The starting design is a nanobody that sits against a bacterial DUF5615 domain-containing protein. Its long third binding loop, CDR3, runs along the target's N-terminus, while the CDR2 region rests on a neighbouring, largely hydrophobic patch. Every structure and binding effect we will discuss is a prediction, and none has been measured.

Here is the target: MPIKFLADEDFPKPLVTKIRDFGFSVKTIQQKNLQGSSDKTVANLALKEKRIILTFDKDFLKNQTEKLQAVIFNFPKTPTSEIIPLMENFLTALIKVKFKKGKVLKFSKNGLEEI

And here is the starting nanobody: EVQLVESGGGVVQPGGSLRLSCAASGFTFSDYSSHWVRQAPGKGPEWVSSILKGGNIVVYADSVKGRFTISRDNSKNTLYLQMNSLRPEDTALYYCARTFEAQYPTSDLLGYFDYSSQGTLVTVSS

We number each chain sequentially, without an antibody numbering scheme. Each mutant is made from the best design so far, the parent sequence, and compared with it.

We begin with F100N in the binder's CDR3, where the phenylalanine only grazes target G23. The mutant is predicted to bind far worse, and it cannot be placed reliably on the target. So slight a contact does not explain that, though the ring may support the loop's shape.

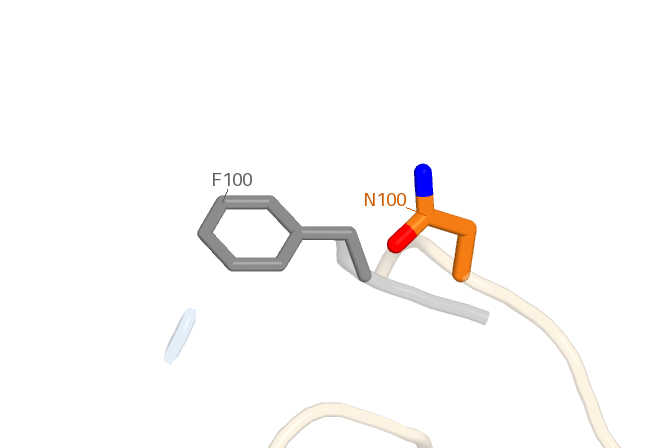
The binder's F100N site, with no target residue near enough to draw; close-ups show the old side chain in gray, the new one in orange and target residues in blue. Here and below, any dashes link polar atoms that lie close in one sampled model; the discussion ignores those that don't recur across predictions.

Q103G removes a binder side chain that lies against target M1 and P2 and hydrogen-bonds to the M1 backbone. The predicted loss is large, with no dependable binding arrangement. Glycine cannot supply those contacts and probably loosens the loop too.

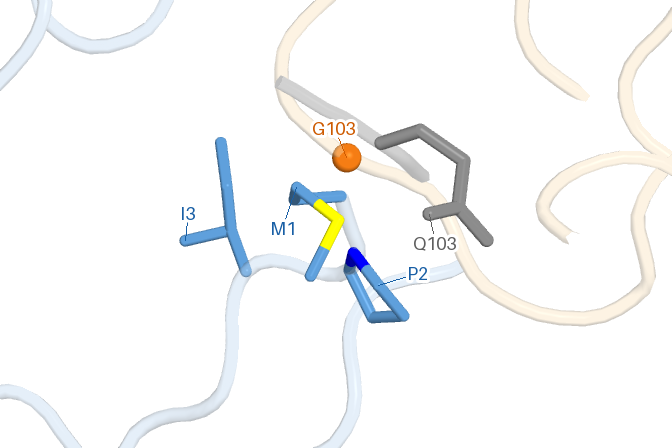
Q103G beside target M1, P2 and I3.

Q103M replaces that same glutamine, bonded to target M1, with a nonpolar chain of similar length. It comes out behind in the prediction. Methionine still touches target M1 and P2, but the hydrogen bond is gone. Elsewhere, binder N56 meets target F22, while binder V59 leaves target K96 and binder A102 loses its bond to target G23. Together, the two mutants suggest that glutamine contributes both bulk and a polar tip.

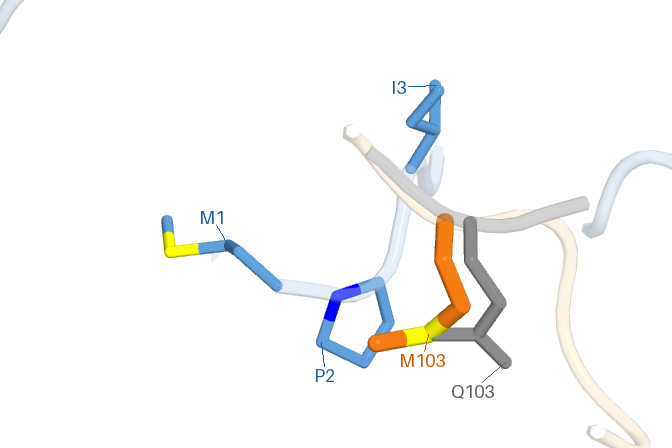
Q103M with target M1, P2 and I3.

Binder D108 also touches target M1 and bonds to its backbone, and D108N keeps the shape while removing the charge. This mutant is far inferior by the score, and its placement is uncertain. The negative charge may suit the target's positively charged amino terminus.

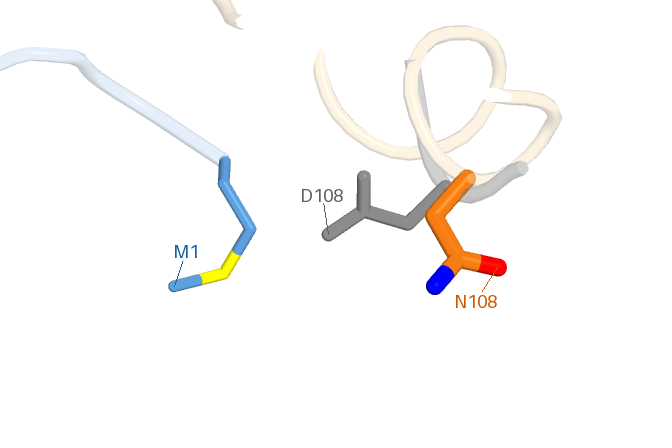
D108N next to target M1.

D108E keeps the charge beside target M1 and lengthens the side chain by a carbon. It is predicted to bind worse, again without a reliable pose. The loss is smaller than with asparagine, suggesting that charge helps but reach matters too.

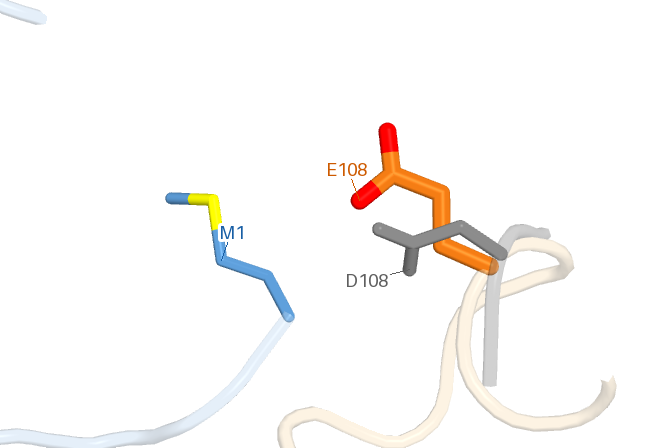
D108E next to target M1.

A102V enlarges a binder residue that rests on target F24 and makes backbone hydrogen bonds with target I3 and G23. The prediction is essentially unchanged, and we keep alanine. Valine retains the F24 contact and the I3 bond but loses the bond to G23, while binder E101 gains contact with target P2 and a salt bridge to target K4. These shifts may offset each other.

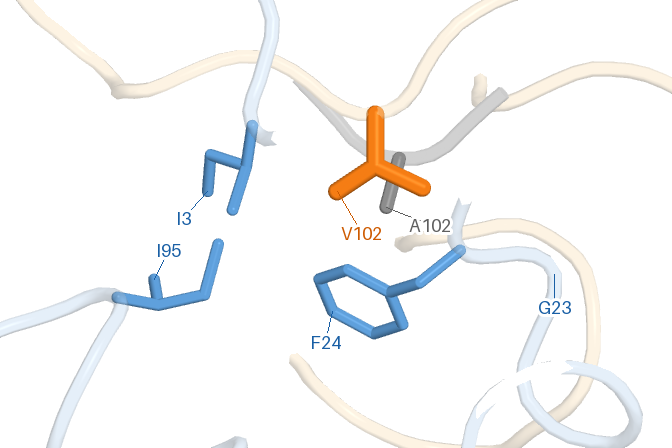
A102V among target I3, G23, F24 and I95.

Y112D puts a small acid in place of the binder ring that covers target M1 and P2. It comes out far behind in the prediction, with no trustworthy pose. Aspartate is probably a poor partner for those nonpolar side chains.

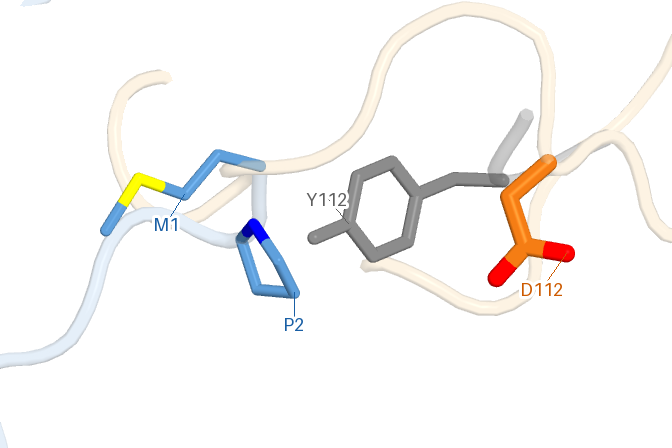
Y112D, laid onto the parent's pose, with target M1 and P2.

L109S exchanges a binder leucine that only brushes target M1 for a small polar residue. The mutant is predicted to bind better and becomes the parent sequence. Serine hydrogen-bonds to the M1 backbone, binder D108 gives up its own bond there, and binder Y104 gains contact with target P2. A compact hydroxyl group seems to suit this exposed backbone better than leucine's hydrocarbon.

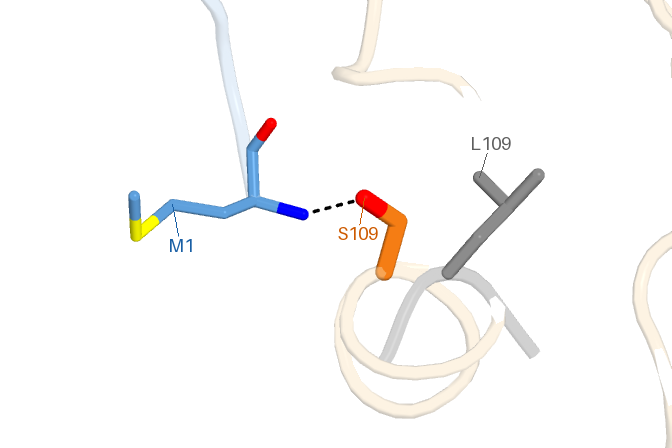
L109S beside target M1.

Over in CDR2, K53S shortens a binder lysine that now lies across target D21, F22 and G23. We see a large predicted loss, and the complex is no longer modelled with confidence. Serine presumably lacks the reach to span this stretch, and it offers no positive charge near the acidic D21.

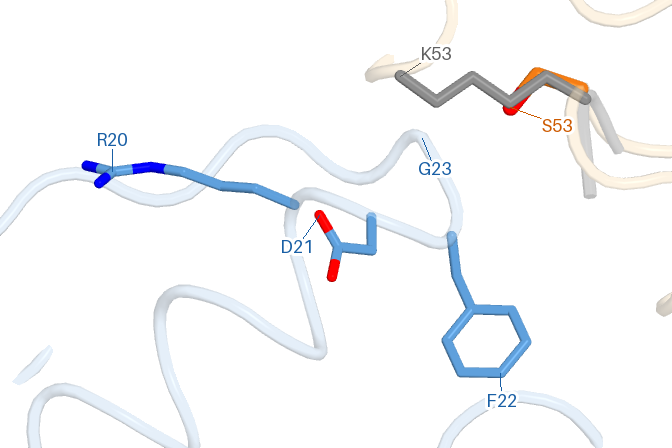
K53S, laid onto the parent's pose, with target R20, D21, F22 and G23.

E101Q neutralizes a binder glutamate that touches target S25 and hydrogen-bonds to it. The mutant is far inferior by the score and has no well-defined placement. Glutamine can also form hydrogen bonds, so the charge may be what counts, perhaps because target K4 is nearby.

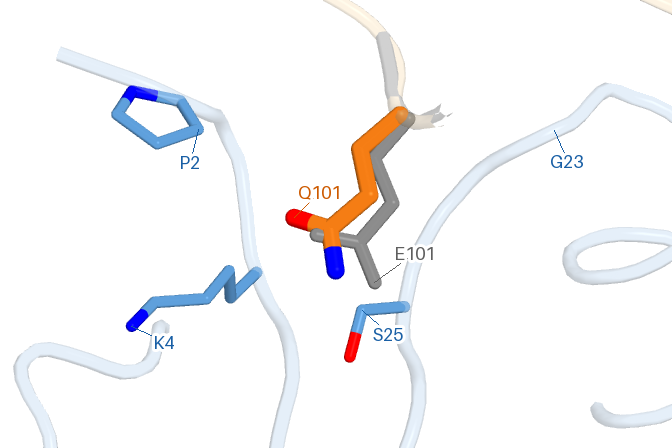
E101Q with target P2, K4, G23 and S25.

P105W brings a bulky aromatic group to where the binder's proline meets target I95. It is predicted to bind far worse, and no convincing pose emerges. Tryptophan may be too large, or the loop may depend on proline's rigid turn.

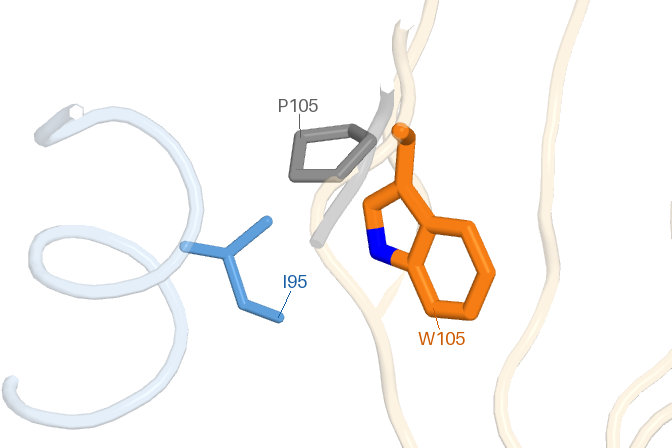
P105W next to target I95.

We return to A102V, now with S109 present, and the alanine still touching target F24 and bonding to target I3 and G23. This time the predicted loss is large, with no reliable contacts to inspect. Perhaps the loop, anchored differently, has less room for a branched side chain. A substitution tolerated in one background need not be tolerated in another.

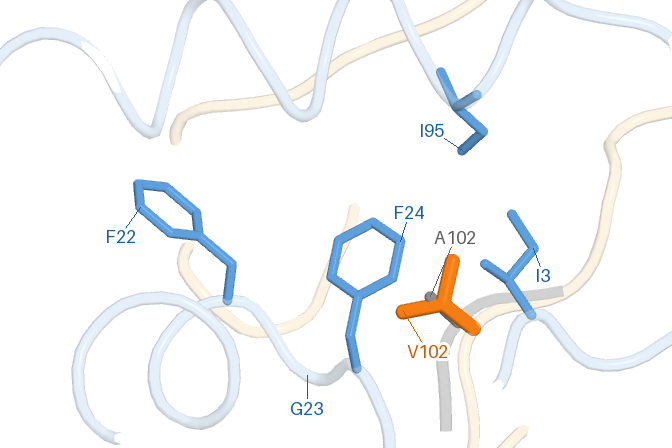
A102V among target I3, F22, G23, F24 and I95.

Y112D is also repeated in this parent sequence, where the tyrosine still covers target M1 and P2. Again it is far inferior by the score, and its pose is uncertain. The serine's bond to M1 apparently cannot make up for losing the ring.

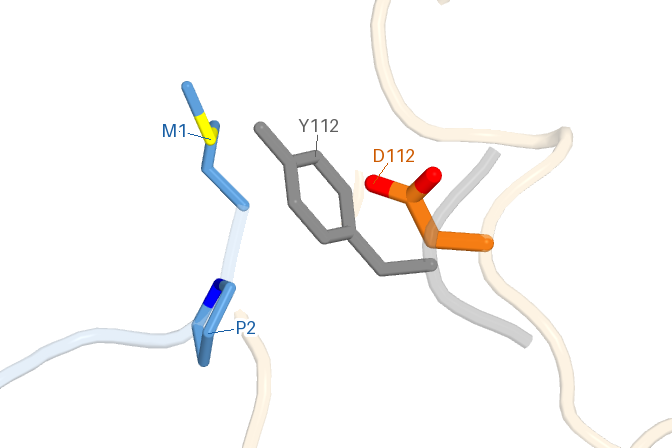
Y112D beside target M1 and P2.

L110V trims a CDR3 residue that has no consistent contact with the target. It comes out ahead in the prediction and joins L109S in the parent sequence. Valine makes no consistent contact either, so the interface offers no explanation, although an effect on the loop's own packing is possible.

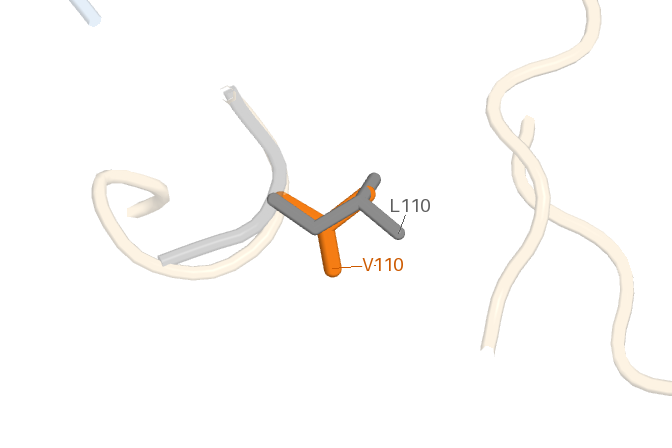
The L110V site, with no target residue near enough to draw.

In CDR1, S33H enlarges another binder residue that lacks a lasting target contact. The result is a predicted gain, and we carry it forward. Histidine lies against target G23 and hydrogen-bonds to its backbone, probably bridging a gap that serine cannot. Binder K53 trades its packing against target D21 and G23 for a bond to the D21 backbone. Binder I57 gains contact with target E88 and T92, while binder N56 stops packing against E88, so the benefit may be spread across the site.

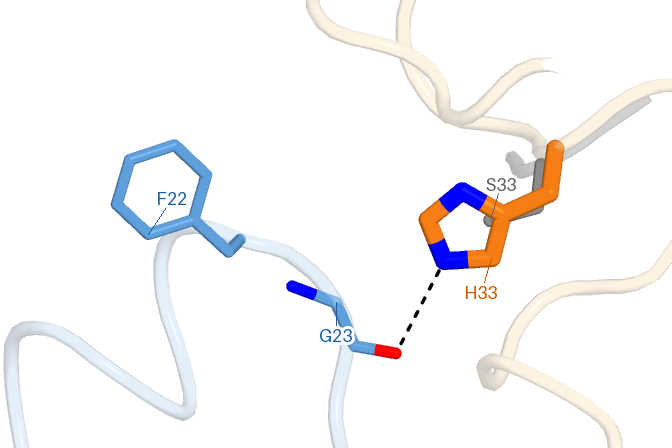
S33H with target F22 and G23.

S109G removes the binder hydroxyl that bonds to the backbone of target M1. The mutant is predicted to bind worse, so serine stays. Glycine hardly reaches M1. Farther off, binder V59 gains contact with target K96, but binder I57 leaves target L91 and binder D62 loses a salt bridge to target K98. With both leucine and glycine trailing serine, the hydrogen bond is a likelier explanation than small size alone.

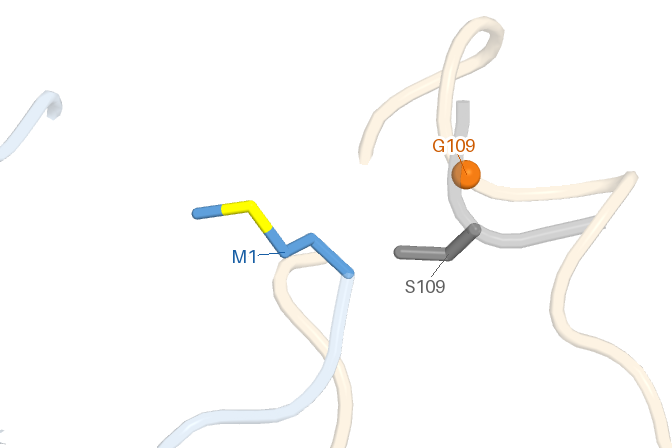
S109G beside target M1.

E101D shortens the binder acid that touches and bonds to target S25. It comes out about level in the prediction, and the parent sequence stands. Aspartate only skims target P2, G23, F24 and S25, while packing is lost between binder I57 and target E88 and between binder Q103 and target M1. Set beside E101Q in an earlier parent, this suggests that charge matters more here than the S25 bond.

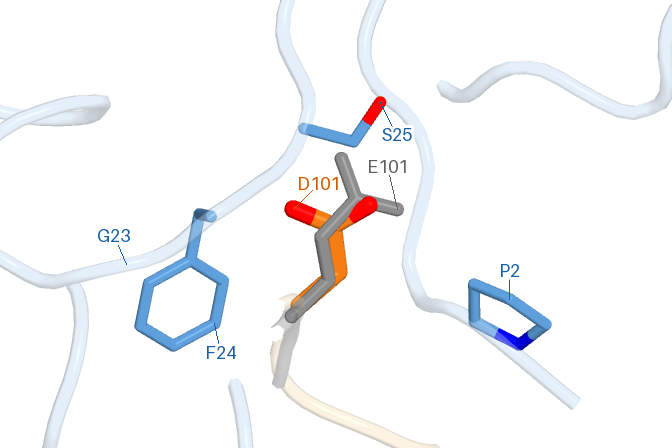
E101D with target P2, G23, F24 and S25.

The best design overall carries S33H, L109S and L110V. It is predicted to bind far better than the start, with a confidently modelled interface.

Its sequence is: EVQLVESGGGVVQPGGSLRLSCAASGFTFSDYHSHWVRQAPGKGPEWVSSILKGGNIVVYADSVKGRFTISRDNSKNTLYLQMNSLRPEDTALYYCARTFEAQYPTSDSVGYFDYSSQGTLVTVSS

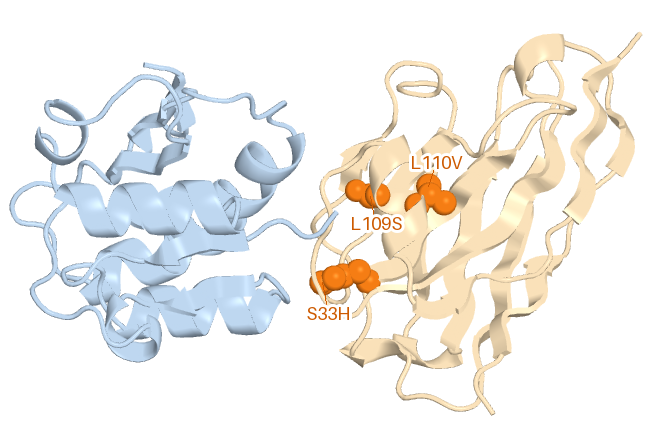
The final complex, with the target in pale blue, the binder in pale orange and the side chains that differ from the start as orange spheres.

So what does this target want from a binder? The predictions favor hydrogen bonds to its exposed backbone. Binder Q103 and S109 offer polar side chains to target M1, binder H33 and K53 reach target G23 and D21, and the backbones of binder A102 and Y104 pair with the target's own. Around those bonds, they favor an aromatic ring at binder position 112, an acid at 101, valine at 110 and, at least in the starting background, aspartate at 108. Binder L52 and I57, though never varied, cover the hydrophobic patch at target F22, F24, L91 and I95.

The predictions argue against neutralizing those acids, stripping the side chains at binder positions 53, 103 or 109, and adding bulk at 102 or 105. They also favor keeping binder F100, a reminder that a residue can matter while scarcely meeting the target.